# A helical minibinder against a bacterial response regulator

The target, a response regulator from Pseudomonadota, possibly a single domain of it: MSESESKPLEVWVAEDSPFYRLVVEEAIEEIAKVTYLSISLTVFERFGDIRAAFNQAERGLRPLPSAVLSDLHFPDNAHDDLQDILVFYSRYVHAVPVSYMSCNLESLELAESLAEHRSDAIQPARFLRKDTAETMTNLVKTIHAMVFAPRTQHSSLGATLA

The starting binder, 77 residues long: MSEEERRRREREREEILRQFRVKMIDVVESGEYGALRRILYMVMLRAAERDPELREPLHELRDEFGRMIEERRRRRQ

The two are predicted to dock like this:
Amino acid sequence: MSESESKPLEVWVAEDSPFYRLVVEEAIEEIAKVTYLSISLTVFERFGDIRAAFNQAERGLRPLPSAVLSDLHFPDNAHDDLQDILVFYSRYVHAVPVSYMSCNLESLELAESLAEHRSDAIQPARFLRKDTAETMTNLVKTIHAMVFAPRTQHSSLGATLA
Amino acid sequence: MSEEERRRREREREEILRQFRVKMIDVVESGEYGALRRILYMVMLRAAERDPELREPLHELRDEFGRMIEERRRRRQ
Repeated sequence: MSESESKPLEVWVAEDSPFYRLVVEEAIEEIAKVTYLSISLTVFERFGDIRAAFNQAERGLRPLPSAVLSDLHFPDNAHDDLQDILVFYSRYVHAVPVSYMSCNLESLELAESLAEHRSDAIQPARFLRKDTAETMTNLVKTIHAMVFAPRTQHSSLGATLA
Repeated sequence: MSEEERRRREREREEILRQFRVKMIDVVESGEYGALRRILYMVMLRAAERDPELREPLHELRDEFGRMIEERRRRRQ
């Protein structure tokens, strides 16, 4: 019945909280259960770790992921400036859906205002609260959308014209 | 296991329990108990499987969560 490729679906998450790592793992399990697909999850505890992973991908040492979900805050040093985080991920939004999460509403609102629309982005970025009753549902919806929602209409036209 | 690693694991357990309590309260306040409750219970089970020291504290939190939901339903009637 299915003619789809068996390409691995890998999601990268930048999250330093042991609790939220468990929550993301359960969101991935829920998506896999509903879709009957296997999704590989890699969690990076530090912003520097996911930056290093992207640098490796640029060098061809590992593939890019199918989606990225990143915290806006880390207890170490690498996450002090929202602009630096957004600028870093902006290098990859043409190839990878990227979305953001935070426990702080003001940080999310600021990040959304700073993350101007990118015409070359493969999908619009989504911004999630981590500390609400809706967090579990929103994680499932967001990760599912990043992996499975259409991402080709405007990007495909742009690539064709170039 | 080093003494430093043991203390790190203890801090992680405390943070996990604190976050479960926060999410339980959020779920009760939202009034949307179905799928969210199920997911939260599944995350609790996974945590207890990974760290048996969490089993009893998580069991107590689950019972507390159930009581909070019952209290909220009665007040809404």

The site combines a helical stretch of the target, from Pro18 to Glu30, with a loop and helix running from Lys130 to Val140. It mixes hydrophobic residues, such as Phe19, Leu22 and Met136, with acidic ones, such as Glu25, Glu26 and Glu30.

All structures and binding effects here are computed, not measured in a laboratory. Each variant makes one substitution in the baseline, the best design up to that point.

## The binder's first helix

Q19W puts a bulky indole in place of the binder's Gln19, whose contacts are unknown because the starting design cannot be placed reliably on the target. Benchmarked against that baseline, the variant ranks lower for predicted binding and is set aside. Its placement is also uncertain, so contacts offer no explanation.

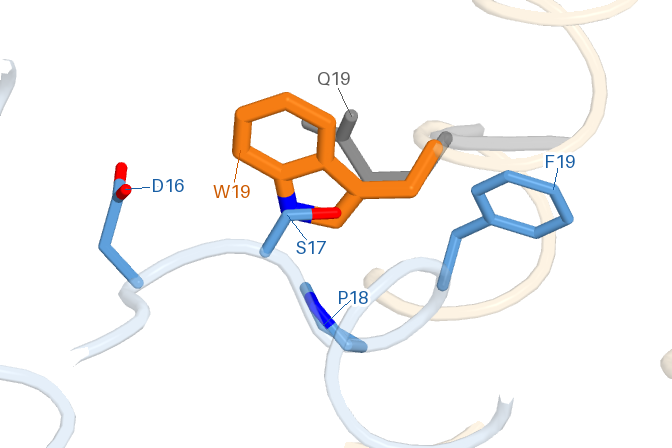
Q19W near target Pro18 and Phe19, with the old binder laid onto the new pose, the old side chain in gray, the new in orange and target residues in blue. The close-ups each come from a single predicted structure, whose polar contacts are dashed; the text follows the consensus of the predictions, so the two can differ.

Q19N shortens the same glutamine by one carbon and keeps the amide. Were the binder to take it on, the predicted result would be a large improvement, and it becomes the baseline. The complex now has a defined pose, with Asn19 against the target's Phe19. A shorter side chain may let the helix settle closer.

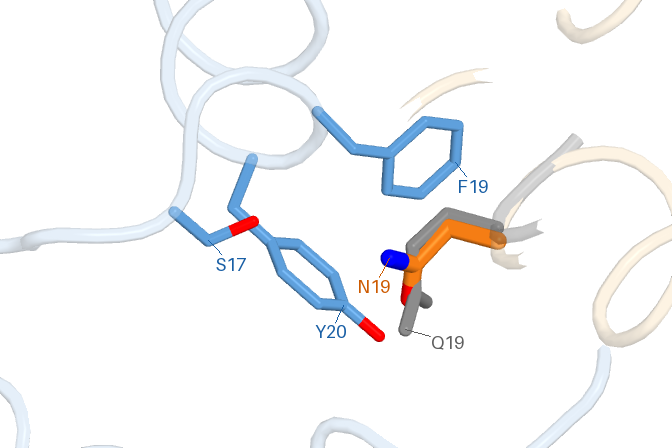
Q19N beside target Ser17, Phe19 and Tyr20.

D26I makes the binder's Asp26, which grazes target Asp131 and Ala133, hydrophobic. It seems to leave predicted affinity about where it was, so aspartate stays. Ile26 rests on target Thr132 and Ala133, and binder Lys23 gains a hydrogen bond to target Thr135, without evident benefit.

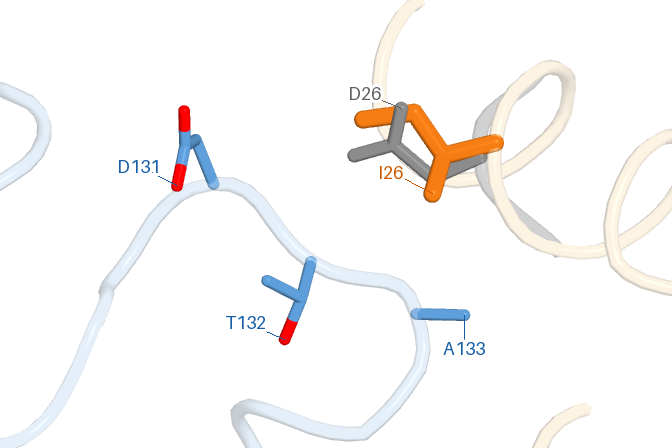
D26I with target Asp131, Thr132 and Ala133.

## Hydrophobic side chains on both helices

I39F places a ring on the second helix, where the binder's Ile39 touches target Met136. The predicted effect on binding is positive, and Phe39 joins the baseline. It keeps Met136 and reaches target Glu26, Ala27, Glu30 and Val140. The ring probably helps by spanning the two parts of the site.

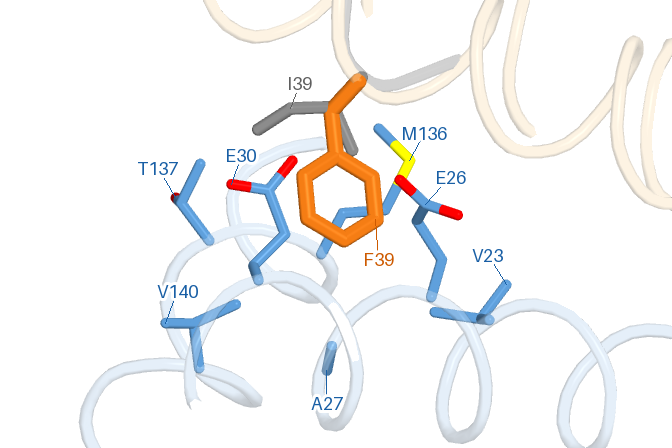
I39F among target Glu26, Ala27, Glu30, Met136 and Val140.

I16V trims a carbon from the binder's Ile16, which lies on target Pro18 and Leu22. The model expects binding to hold, and the baseline is unchanged. Valine reaches the same residues, so the extra carbon appears dispensable.

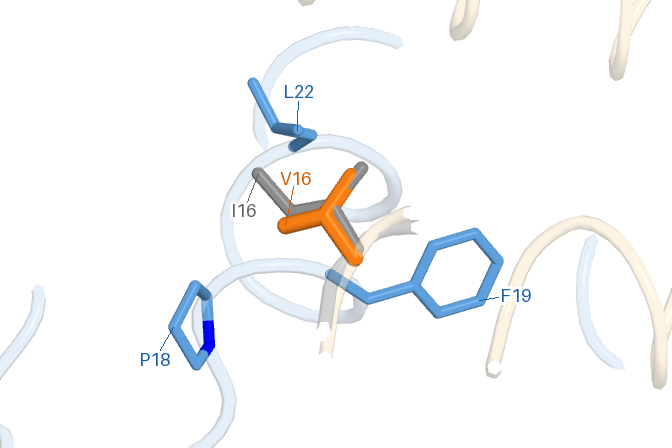
I16V next to target Pro18, Phe19 and Leu22.

L36Y swaps the binder's Leu36, seated on target Ala133 and Met136, for a larger, more polar ring. It ranks below the baseline for predicted binding and is dropped. Tyr36 meets target Thr132 and Ala133 but misses Met136. Binder Lys23 loses its hydrogen bond to the target's Thr132 backbone, and binder Asp26 and Phe39 each give up some packing, suggesting that the ring shifts the whole binder.

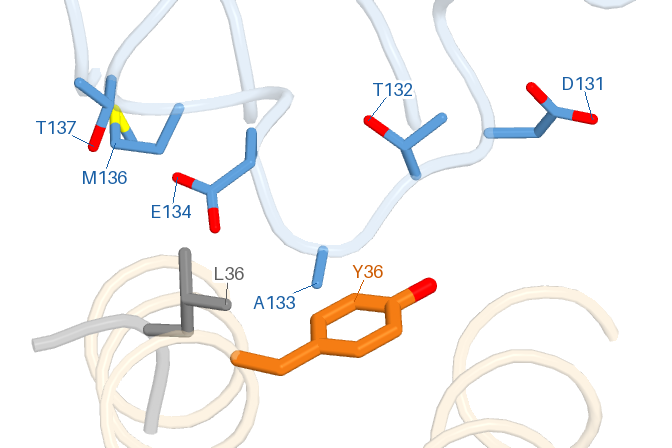
L36Y with target Thr132, Ala133 and Met136.

L40R introduces a charge at the binder's Leu40, another partner of target Met136. The predicted result is a severe loss of binding, so leucine remains. The variant has no dependable pose. A likely reason is the cost of burying arginine against a hydrophobic surface.

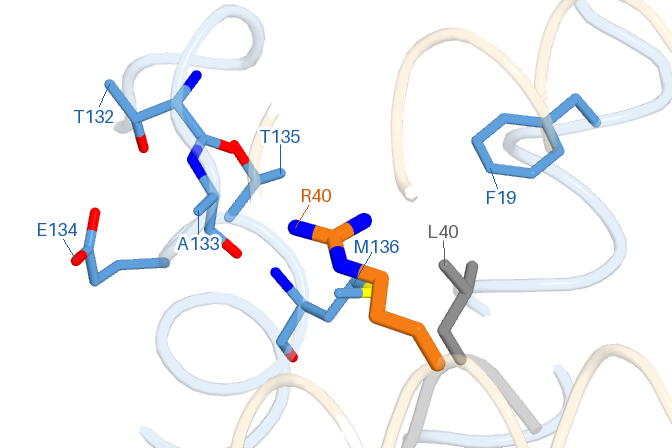
L40R near target Phe19 and Met136, with the variant laid onto the earlier design's pose.

## Around the target's Thr132 and Ala133

S30R lengthens and charges the binder's Ser30, which only brushes target Ala133 and Glu134. Predicted affinity ends up much lower, and serine is kept. Arg30 skims target Asp131, Thr132 and Ala133 without forming a salt bridge. Binder Lys23 loses its bond to the target's Thr132 backbone, and binder Asp26 leaves target Ala133, so the long side chain may be prying this edge apart.

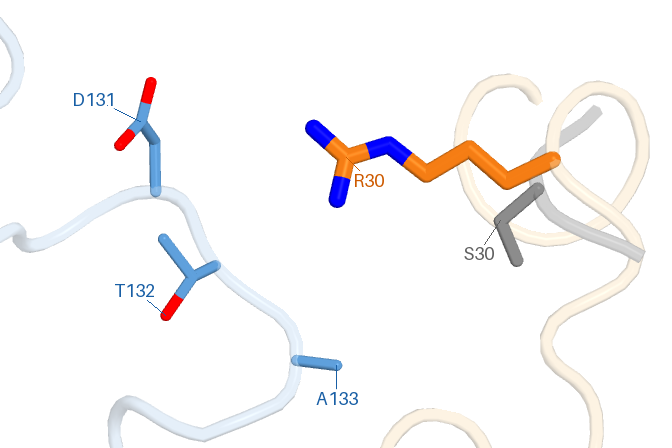
S30R beside target Asp131, Thr132 and Ala133, with the old binder laid onto the new pose.

K23M removes the charge from the binder's Lys23, which lies along target Phe19 and hydrogen bonds to Tyr20 and the backbone of Lys130 and Thr132. The predicted effect is neutral, and lysine stays. Met23 retains only the Phe19 contact, while binder Arg46 gains a salt bridge to target Glu25. Perhaps the hydrogen bonds do little more than repay the cost of taking lysine out of water.

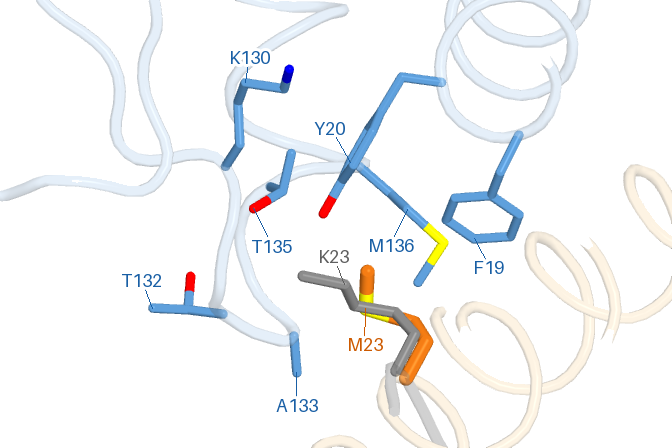
K23M with target Phe19, Tyr20, Lys130 and Thr132.

L36M offers a flexible chain in place of the binder's Leu36, on target Ala133 and Met136. The model expects little change, so it is not adopted. Met36 touches target Ala133 and Glu134, and binder Arg46 again pairs with target Glu25. Methionine also misses Met136, so tyrosine's trouble was more plausibly its rigid bulk than that lost contact.

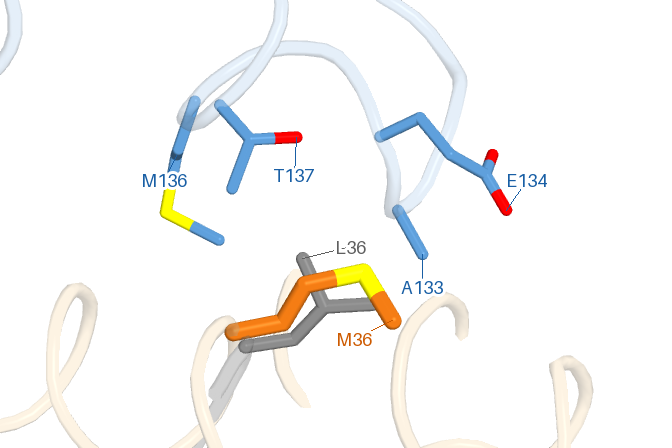
L36M with target Ala133, Glu134 and Met136.

## Along the binder's second helix

F39M replaces the binder's ring that spans target Glu26, Ala27, Glu30, Met136 and Val140. The variant ranks far below the baseline for predicted binding, and phenylalanine stays. Met39 loses both glutamates, and binder Leu40 comes off target Met136. A slim chain apparently cannot fill the space as a flat ring does.

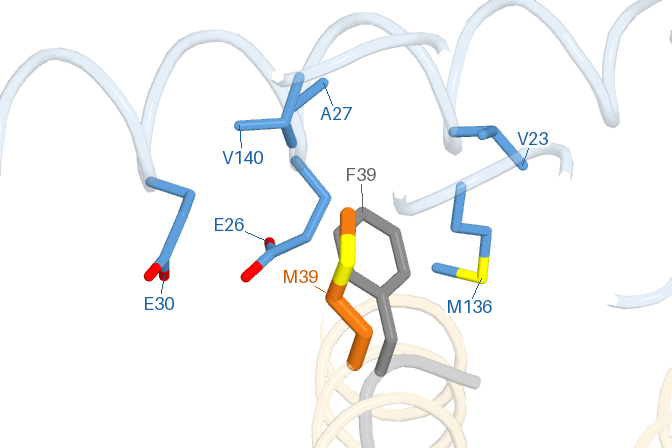
F39M among target Glu26, Ala27, Glu30, Met136 and Val140.

R50F makes the binder's Arg50, which forms a salt bridge with target Glu25, aromatic. The predicted result is a large loss of binding, and it is discarded. No reliable pose emerges. Phenylalanine cannot pair with a carboxylate, which may account for the loss.

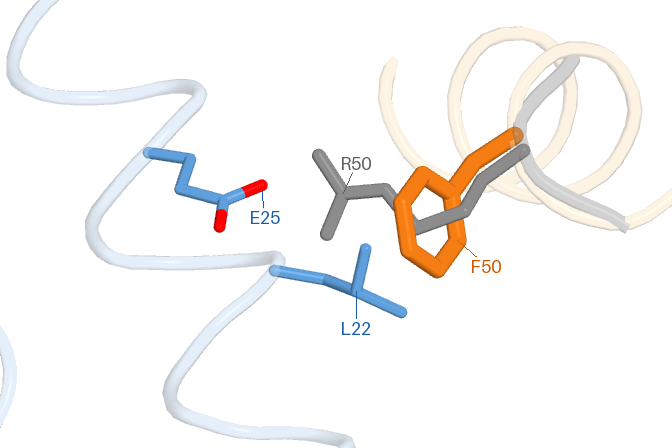
R50F near target Leu22 and Glu25, with the variant laid onto the earlier design's pose.

A47Q enlarges the binder's Ala47, in glancing contact with target Leu22. Predicted affinity is much lower, so alanine remains. The binder again cannot be placed with confidence. That light contact may mark a tight gap with no room for a longer, polar side chain.

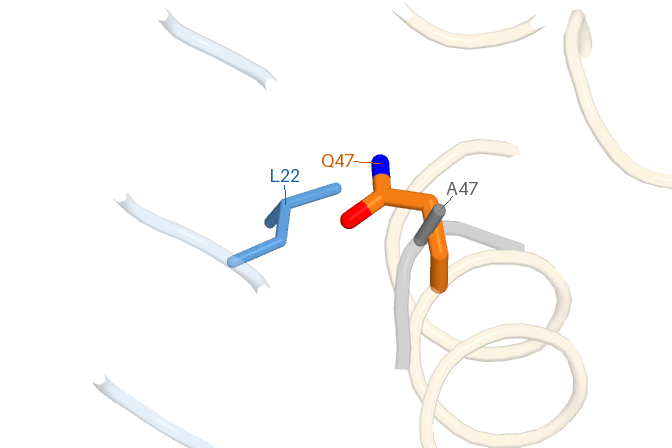
A47Q next to target Leu22.

R50M exchanges the binder's Arg50, the partner of target Glu25, for a chain that is flexible but uncharged. The predicted effect is strongly negative, and arginine is retained. The pose becomes uncertain here too. Since a ring and a slender chain fare alike, the missing charge is the likelier cause.

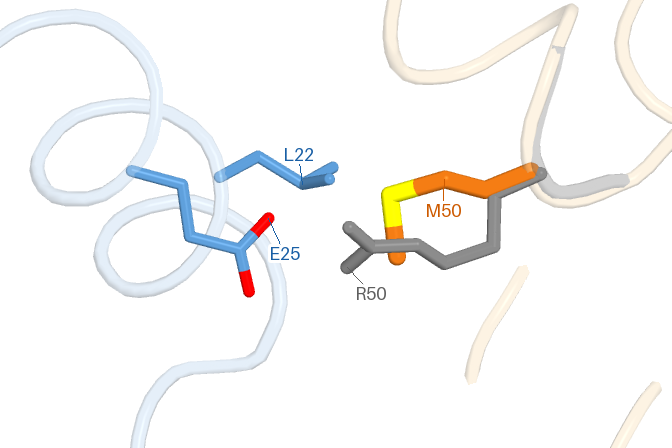
R50M near target Leu22 and Glu25, with the variant laid onto the earlier design's pose.

F39V puts a small, branched residue where the binder's Phe39 bridges the site. The model expects binding to fall sharply, leaving the baseline as it is. Val39 reaches only target Met136, and binder Leu40 loses its hold on that residue. Like isoleucine and methionine, valine suggests that being hydrophobic is not enough here.

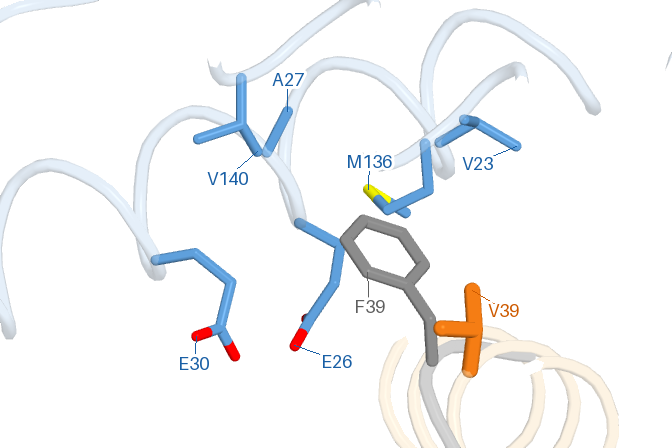
F39V with target Glu26, Ala27, Met136 and Val140.

## The Phe19 patch and the edges of the site

N19G removes the side chain of the binder's Asn19, which rests on target Phe19. The variant ranks higher for predicted binding and becomes the baseline. Gly19 makes only faint contact with the ring. Glycine usually destabilizes a helix, but the trend from tryptophan through glutamine and asparagine suggests that clearance matters more at this spot.

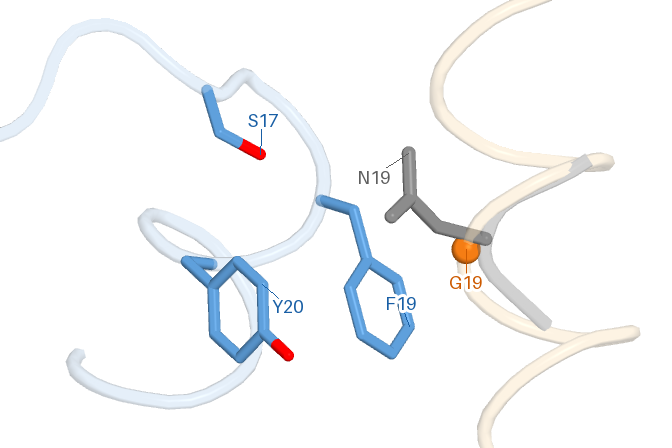
N19G beside target Ser17, Phe19 and Tyr20.

M42F stiffens and broadens the binder's Met42, which lies against target Glu26. The predicted result is a large loss of binding, so methionine stays. Phe42 still touches that glutamate, and binder Arg46 and Arg50 gain contacts with it. However, binder Phe39 leaves target Ala27, and binder Asp26 leaves target Thr132 and Ala133. The ring may tilt the binder away from the far side of the site.

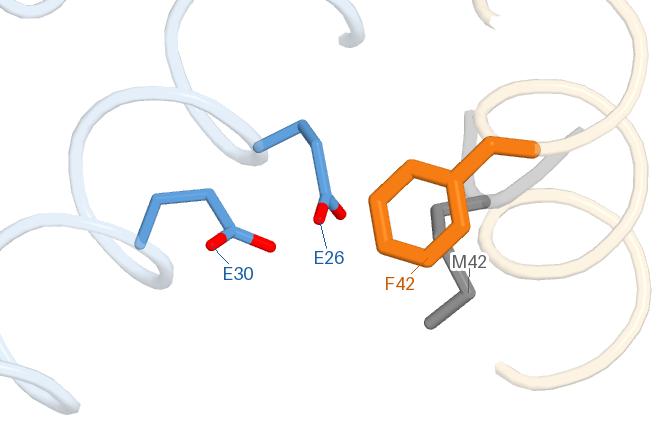
M42F with target Glu26 and Glu30.

E32Q neutralizes Glu32, a binder loop residue with no lasting target contact. Predicted affinity stays about level, and the substitution is not carried forward. Gln32 hydrogen bonds to target Glu134, but such a bond at the rim probably just replaces one to water.

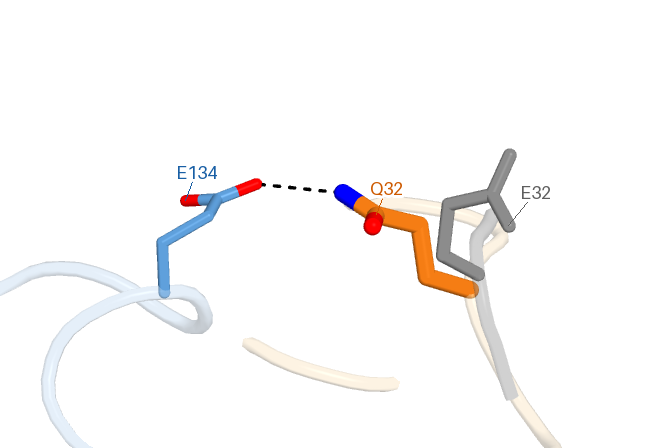
E32Q next to target Glu134.

K23F puts a ring at the binder's Lys23, which in this baseline lies on target Phe19 and Tyr20 and bonds to the backbone of Lys130 and Thr132. The predicted effect is strongly negative, and lysine is kept. Phe23 touches target Phe19 and Thr135, but binder Asp26 and Leu40 lose their packing. Methionine gave up the hydrogen bonds harmlessly in an earlier baseline, so shape is the likelier problem.

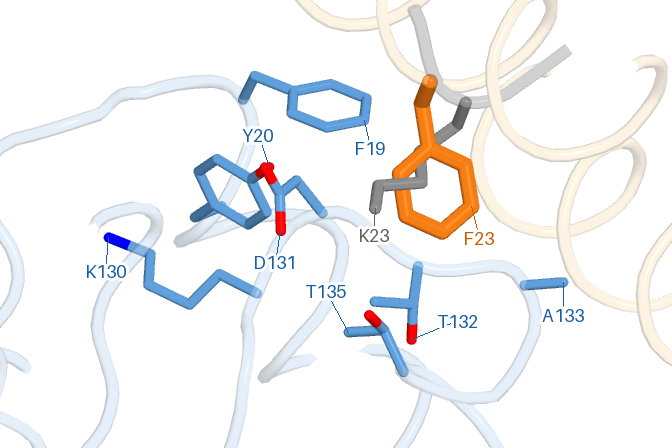
K23F with target Phe19, Tyr20, Lys130, Thr132 and Thr135.

## What this target wants from a binder

The best design carries Q19G/I39F, has a confidently modelled interface and ranks far above the start for predicted binding: MSEEERRRREREREEILRGFRVKMIDVVESGEYGALRRFLYMVMLRAAERDPELREPLHELRDEFGRMIEERRRRRQ

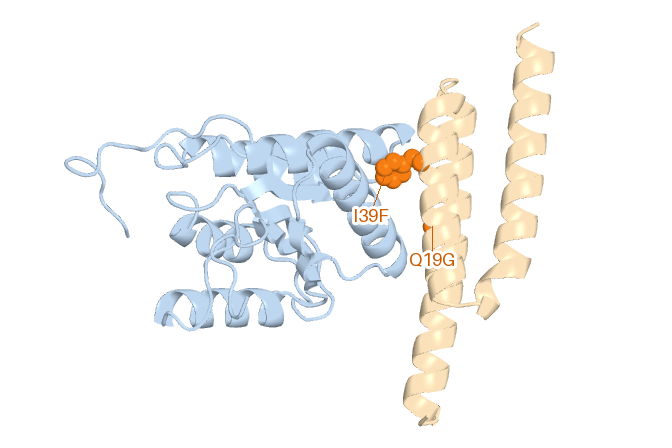
The final complex, with the target in pale blue, the binder in pale orange and the side chains that differ from the start as orange spheres.

The predictions favor a hydrophobic center built on binder Phe39, reaching from target Ala27 to Met136 and Val140, with binder Leu36 and Leu40 also on Met136. Binder Ile16, Phe20 and Val43 cover the patch formed by target Pro18, Phe19, Leu22 and Val23, though only position 16 was varied.

Along the target's acidic edge, they favor positive charge. Binder Arg50 pairs with target Glu25, and neither replacement was tolerated. Binder Arg38 and Arg46 pair with target Glu30 and Glu26, but their importance is untested.

Elsewhere the predictions favor leaving room: glycine at binder position 19, small residues at 30 and 47, and non-aromatic chains at 23, 36 and 42. They argue against rings at those last positions, arginine at 40, and smaller hydrophobic residues at 39. An extra contact at the rim, as at binder positions 26 and 32, is expected to add little.